# Reading a nanobody's interface with CtrA, mutation by mutation

The target was CtrA, a two-component cell cycle response regulator from Alphaproteobacteria.

Target sequence: MDVDGKPVHLTGKEYQMLELLSLRKGTTLTKEMFLNHLYGGMDEPELKIIDVFICKLRKKLSEVTGGENYIETVWGRGYVLRDPAPAEQTDGPRLALRA

Starting nanobody, numbered sequentially along the chain: QVQLVESGGGLVQPGGSLRLSCAASGSIADAWLHGWYRQAPGKQRELVAHILKDGRTEYADSVKGRFTISRDNAKNTVYLQMNSLKPEDTAVYYCNELVFDDDDDDDDDYEYIDSWGQGTQVTVSS

Predicted structure:
Amino acid sequence: MDVDGKPVHLTGKEYQMLELLSLRKGTTLTKEMFLNHLYGGMDEPELKIIDVFICKLRKKLSEVTGGENYIETVWGRGYVLRDPAPAEQTDGPRLALRA
Amino acid sequence: QVQLVESGGGLVQPGGSLRLSCAASGSIADAWLHGWYRQAPGKQRELVAHILKDGRTEYADSVKGRFTISRDNAKNTVYLQMNSLKPEDTAVYYCNELVFDDDDDDDDDYEYIDSWGQGTQVTVSS
Repeated sequence: MDVDGKPVHLTGKEYQMLELLSLRKGTTLTKEMFLNHLYGGMDEPELKIIDVFICKLRKKLSEVTGGENYIETVWGRGYVLRDPAPAEQTDGPRLALRA
Repeated sequence: QVQLVESGGGLVQPGGSLRLSCAASGSIADAWLHGWYRQAPGKQRELVAHILKDGRTEYADSVKGRFTISRDNAKNTVYLQMNSLKPEDTAVYYCNELVFDDDDDDDDDYEYIDSWGQGTQVTVSS
């Protein structure tokens, strides 16, 4: 996975989290939606695991972007992926998923 | 792996305050999440508060504005400051820690250690 052309190593669960955030960019996603995406309704862990996965994702994204914050917490609701305040300098995808 | 020991519970009148402490047997710096849960007799254990490694917090609606979770990494201790206590806050309070194995090379699974203390009783009664 690349961020601004730099590779970022994500675990399988972290990749799936970011995949859902990217597909639904601009939409607030609940912790339950993340669990369904990651586990398909099978052997689901507690919701707190989603908060930890978000914390891990934020750290990895911040390290490669020099502190940019792409994932917002909407308190009481969940999480949403947004672009940082633009420069809007490159309208192309900034988070690229690749196998 | 880490042992967690809660303290600071007791009997208090409505409107009163208590500060719970959760002493860890080792470093808490590697933990991704600490939490406080509570369980009243005959009820399921419920979330009270979480604090994440980056310092962000989350609270149950029933305690927002009254309770504050915090950590002191130098003392390996997690705290729960409970103000404006109500009879419905009566429960056994449990400390929780989550540690993840970030070096797991299996992309389909995460391994984590979910550690719990033995609990401390809080009773709010007039």

Every structure and binding outcome described here came from computation rather than experiment.

## CDR1, CDR2 and the target's V52 to R58 stretch

The first variant combined W32->L with N96->D and seemed to diminish predicted affinity sharply. In the starting design, W32 in CDR1 lay against the target's V52, C55 and K56, while N96 in CDR3 hydrogen bonded to target K48. Leucine may have been too small to cover the tryptophan's patch, but the variant could not be placed reliably, and either mutation could have been responsible. The starting design remained the reference, the best design so far.

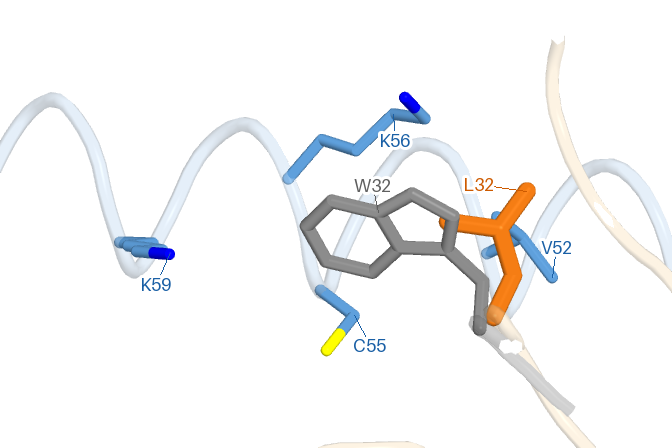
W32->L, laid onto the earlier design's pose, with the old side chain in gray, the new one in orange and target V52, C55, K56 and K59 in blue. Each close-up shows one of several predicted models, with close polar atoms joined by dashes; a bond that most other predictions lack is treated as absent in the text.

Against the reference, the variant with D30->N and R56->N won on predicted affinity. Binder position 30 had no stable contact in either form. R56 in CDR2 had hydrogen bonded to target T73, but it also pressed its positive charge against target R58. The neutral asparagine only grazed that arginine, and binder D105 picked up a contact with target H9. Relief of repulsion plausibly outweighed the lost bond. Both mutations were carried forward.

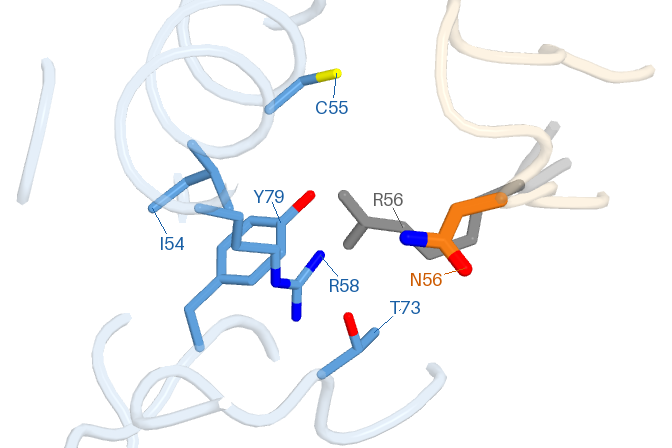
R56->N beside target C55, R58 and T73.

With W32->H and I113->F, the complex was predicted to form less readily. Histidine kept contact with target V52 and K56, even hydrogen bonding to the lysine, but gave up C55. Binder position 113 stayed uninvolved, and D105 left target H9. The new polar bond may have been poor compensation for tryptophan's broad surface. The reference stood.

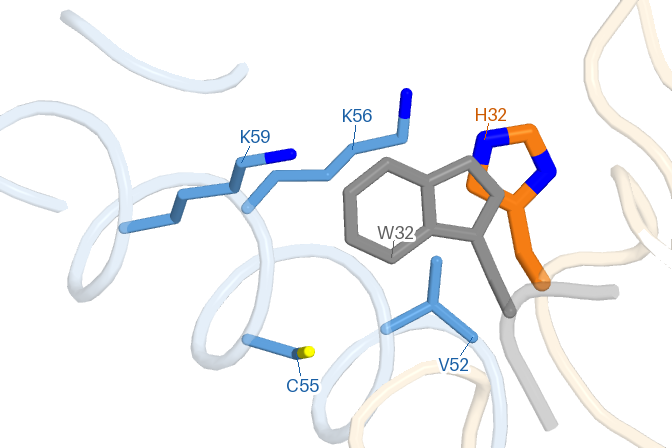
W32->H with target V52, C55, K56 and K59.

## Around the target's K48 and I49

Next to the reference, the D114->K variant was predicted to bind far worse. D114 in CDR3 had formed a salt bridge with target K48 while sitting near the negative E46. Although a lysine might appear to suit that glutamate, the variant had no dependable binding geometry and was dropped. This single mutation suggested that pairing with the target's K48 mattered more than avoiding its E46.

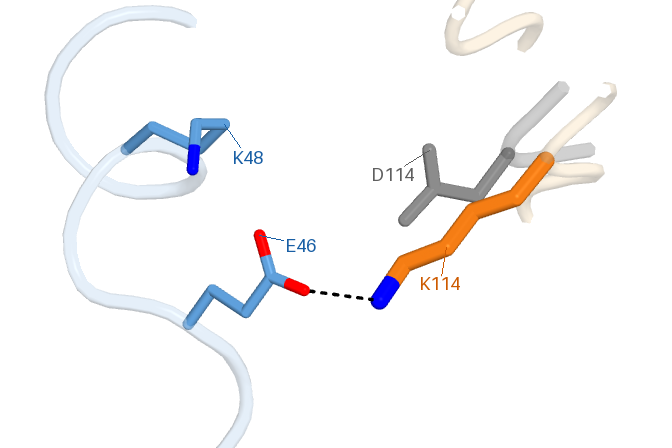
D114->K near target E46 and K48.

H50->Q with D107->A rendered the binder neither more nor less potent in the predictions. H50 in CDR2 had only skimmed target K48 and D51, whereas glutamine hydrogen bonded to D51. Binder position 107 brushed target T11 and G12 before and after, and D105 lost target H9. An added hydrogen bond thus came with no clear net benefit, and neither mutation was kept.

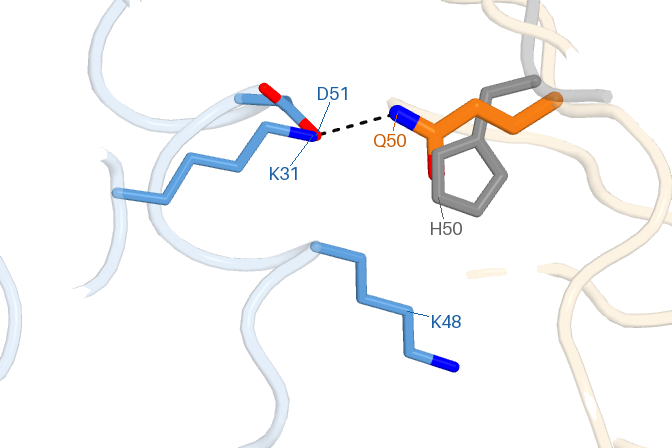
H50->Q among target K31, K48 and D51.

L98->P together with F100->Y appeared to cut predicted affinity severely. These CDR3 residues had supplied nonpolar surface, L98 against target K48 and I49, and F100 against target I49, V52, F53 and K56. Proline could have distorted the loop, or tyrosine's hydroxyl could have fitted poorly on that greasy patch. Without a trustworthy model of the complex, both remained guesses, and the pair was discarded.

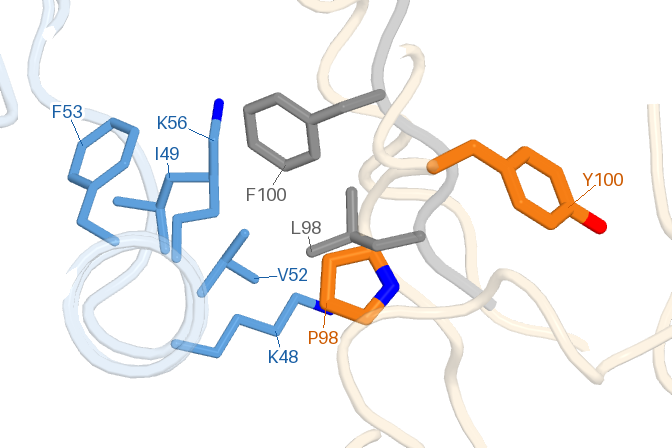
L98->P and F100->Y with target K48, I49, V52, F53 and K56.

The F100->M variant roughly tied with the reference on computed affinity. Methionine still reached target V52, F53 and K56, although both it and binder L98 lost target I49, and D105 lost target H9. An aromatic ring seemed dispensable here when another hydrophobic side chain took its place. The reference kept its phenylalanine.

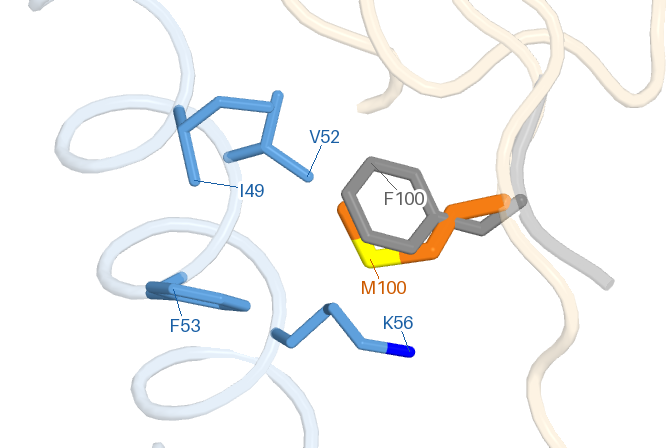
F100->M against target I49, V52, F53 and K56.

After H50->W and N96->E, the modelled complex formed less readily. E96 turned a hydrogen bond with target K48 into a salt bridge, while the bulky W50 made only glancing contact with target K31 and D51. Meanwhile, binder L98 came away from target K48 and I49, and D105 from target H9. The lost packing may have cost more than the charge pair returned, and neither mutation was retained.

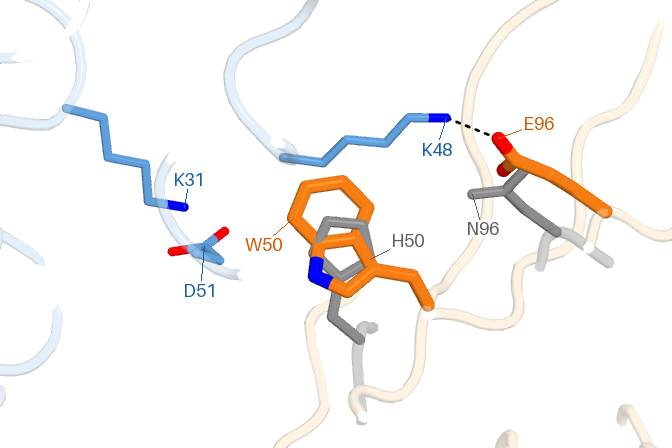
H50->W and N96->E near target K31, K48 and D51.

Compared with the reference, the variant carrying D109->Q and D114->W was expected to bind far worse. Binder D109 had merely brushed target K13, whereas D114 had supplied the salt bridge to target K48. No convincing bound arrangement emerged, and the variant was set aside. Losing the acid at 114 was the likelier cause, given the earlier lysine result, though this pair did not isolate it.

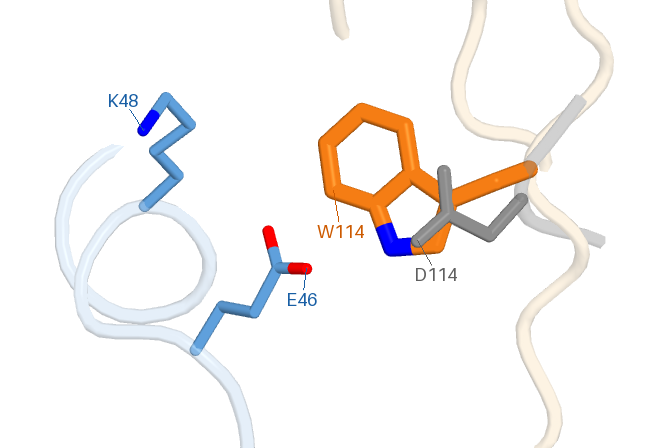
D114->W beside target E46 and K48.

## CDR2, the target's W75 loop and the neighboring helix

E58->D with D109->N made the nanobody a far more potent binder in the predictions. E58 in CDR2 had formed a salt bridge with target K31 and touched W75. Aspartate, one methylene shorter, gave up the bridge, settled against target T73 and W75, and hydrogen bonded to the backbone of G76, though it remained near the negative D51. Its neighbors joined in: the backbone of binder T57 bonded to target W75, while binder Y59 leaned on that tryptophan and made a backbone-to-backbone hydrogen bond with G76.

Binder N109 lost its predecessor's faint touch on target K13, and L33, L98 and D105 let go of target K48, I49 and H9, respectively. The closer fit of CDR2 along the target loop probably outweighed those losses. Both mutations entered the reference.

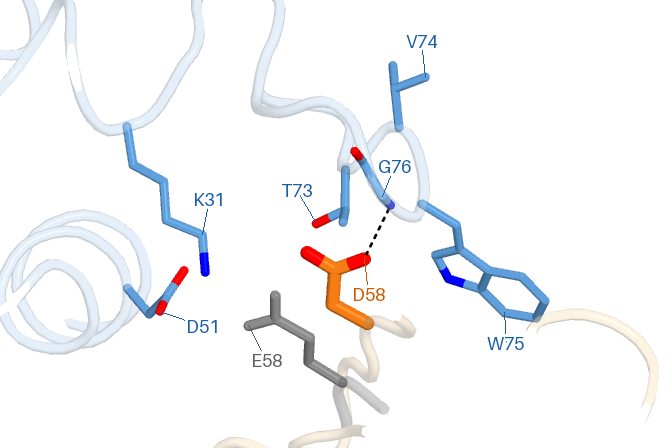
E58->D with target K31, D51, T73, W75 and G76.

D58->Q with D107->T seemed to lower predicted affinity greatly. Glutamine hydrogen bonded to target K31, D51 and Y79 and still touched W75, but its bond to G76 was gone, as were the backbone bonds from binder T57 and Y59. T107 also lost the hold that D107 had in this reference on target T11 and G12, including a hydrogen bond. Either loss could have outweighed glutamine's new bonds. The reference was unchanged.

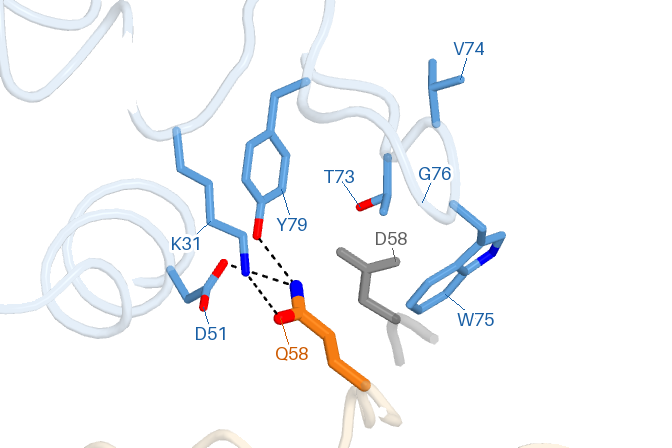
D58->Q among target K31, D51, W75, G76 and Y79.

Against the reference, the W32->H and K53->M variant lost on predicted affinity. This time histidine retained only target V52, leaving C55 and K56, while binder position 53 stayed at the fringe of target C55. Binder L52 and D58 also slipped off target D51 and W75, respectively. The result again suggested a need for a large ring at 32, and neither mutation was kept.

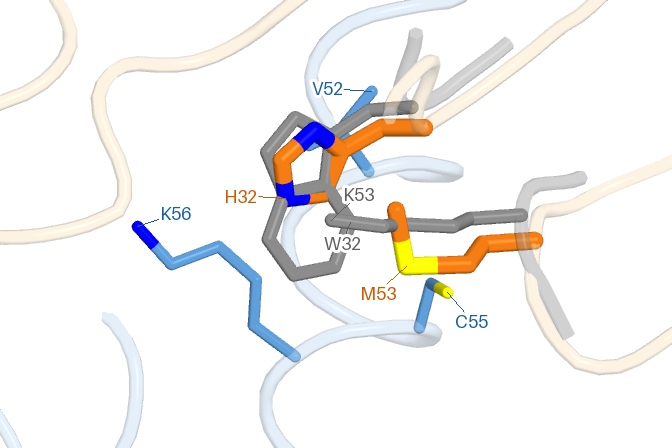
W32->H and K53->M near target V52, C55 and K56.

Upon N56->T and Y112->F, the complex was predicted to form much less readily. Threonine grazed target R58 just as asparagine had, but F112 in CDR3 lost the tyrosine's contact with target I49. Binder D58 traded target T73 and G76 for a salt bridge with K31, and binder T57 lost its backbone bond to target W75. The local contacts did not explain that rearrangement. The variant was dropped.

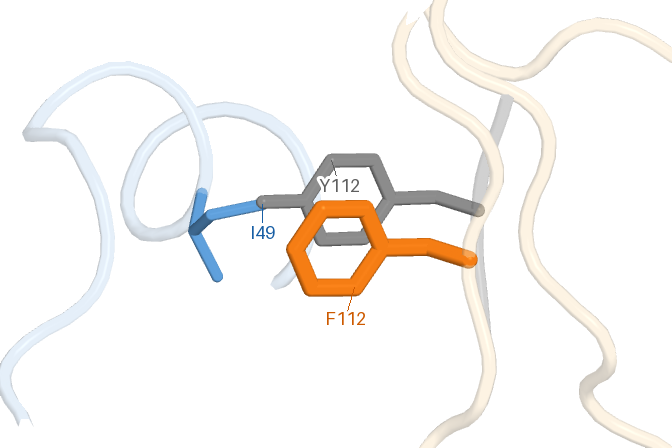
Y112->F beside target I49.

Next to the reference, the variant with N56->R and D58->E, both returns to starting residues, bound far worse in the predictions. R56 again crowded the like-charged target R58. E58 recovered its salt bridge to target K31, but binder T57 and Y59 lost their grip on target W75 and G76. As with glutamine, a longer side chain at 58 seemed to hold CDR2 off the loop. The discarded variant still carried N109, so that residue alone was evidently insufficient for the earlier gain.

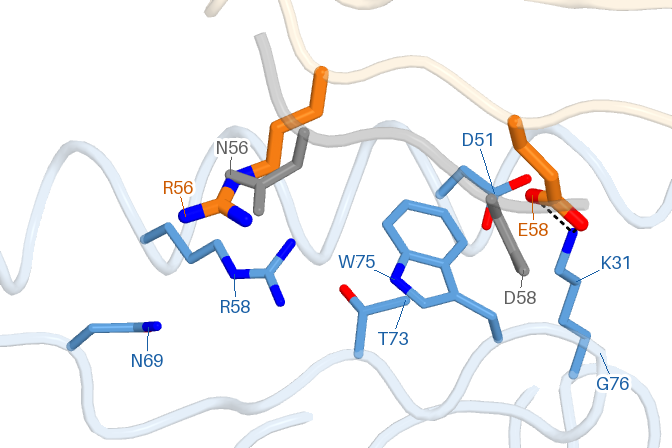
N56->R and D58->E with target K31, D51, R58, W75 and G76.

## The helix face around the target's V52

L33->Y rendered the binder more potent in the predictions. Leucine at this CDR1 position had only just reached target K48, D51 and V52, and the larger tyrosine rested firmly against them. Binder H50 gained a hydrogen bond to target D51, while F100 lost target F53. As the sole mutation, Y33 earned the credit, probably by filling a loosely packed space, and it joined the reference.

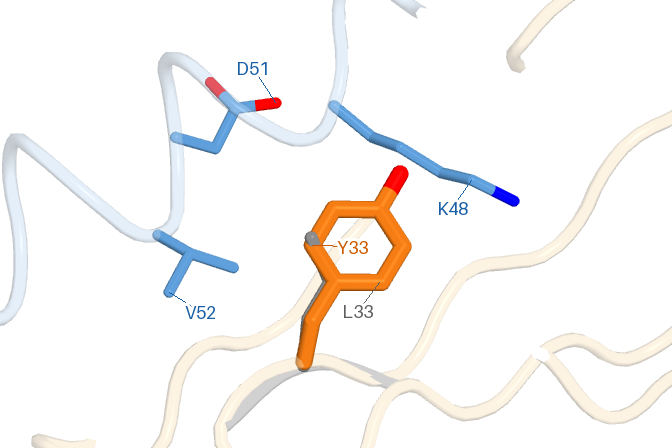
L33->Y against target K48, D51 and V52.

F100->I seemed to leave predicted affinity intact. Phenylalanine had covered target I49, V52 and K56, whereas isoleucine held only V52, which binder Y33 no longer packed against. The thinner contacts did not account for the tie, but the result echoed methionine's in suggesting a tolerant hydrophobic position. F100 stayed in the reference.

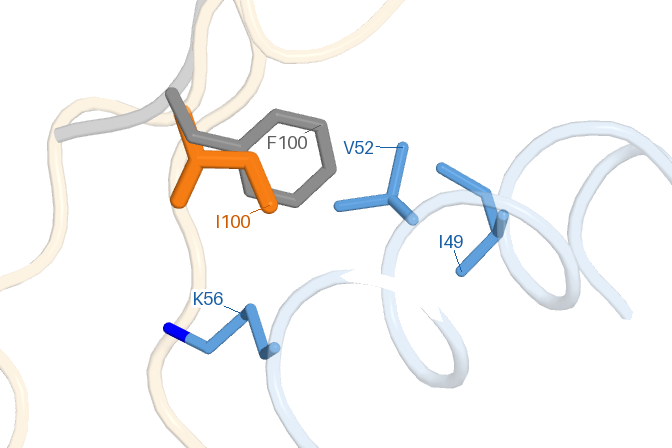
F100->I with target I49, V52 and K56.

Against the reference, the D58->Y and F100->Q variant lost heavily on predicted affinity. Y58 made no lasting target contact, and Q100 exchanged nonpolar packing for a hydrogen bond to target K56. The nanobody shifted, bringing its Y112 onto target V52 and K56, while its Y33 lost packing with target D51 and its H50 and T57 lost their bonds to target D51 and W75. Either mutation could have driven the shift, and neither was kept.

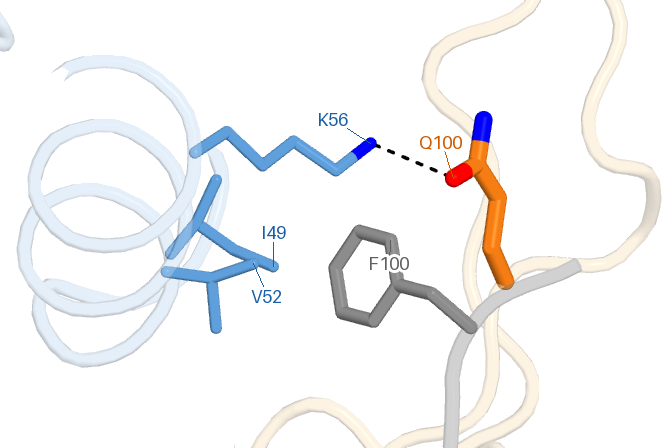
F100->Q near target I49, V52 and K56.

## The whole interface

The best design overall carried D30->N, L33->Y, R56->N, E58->D and D109->N. It had a confidently modelled interface and was predicted to bind far better than the starting nanobody.

Final sequence: QVQLVESGGGLVQPGGSLRLSCAASGSIANAWYHGWYRQAPGKQRELVAHILKDGNTDYADSVKGRFTISRDNAKNTVYLQMNSLKPEDTAVYYCNELVFDDDDDDDDNYEYIDSWGQGTQVTVSS

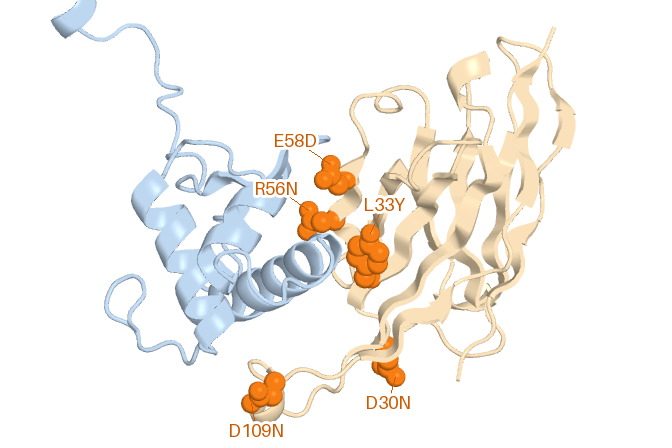
The final complex, with the target in pale blue, the binder in pale orange and side chains that differ from the start as orange spheres.

Along the target helix from K48 to K56, the predictions favored broad aromatic side chains in CDR1: tyrosine at 33 and, on evidence from paired mutations only, tryptophan at 32. Binder L98, F100, Y110 and Y112 extended that cover. Position 100 accepted methionine or isoleucine, while variants that included tyrosine or glutamine there fared badly, as did those with proline at 98 or phenylalanine at 112.

At the target's W75 and G76, the predictions favored a short aspartate at binder position 58, which appeared to let T57 and Y59 hydrogen bond through their backbones. Every variant that lengthened it fared far worse, though each carried a second mutation.

For charge, they favored aspartate at binder position 114 opposite target K48, with N96 bonding to the same lysine, and a neutral asparagine at binder position 56 beside target R58. They argued against placing positive side chains next to those basic target residues, and against gaining a salt bridge or side-chain hydrogen bond at the expense of close packing and backbone pairing.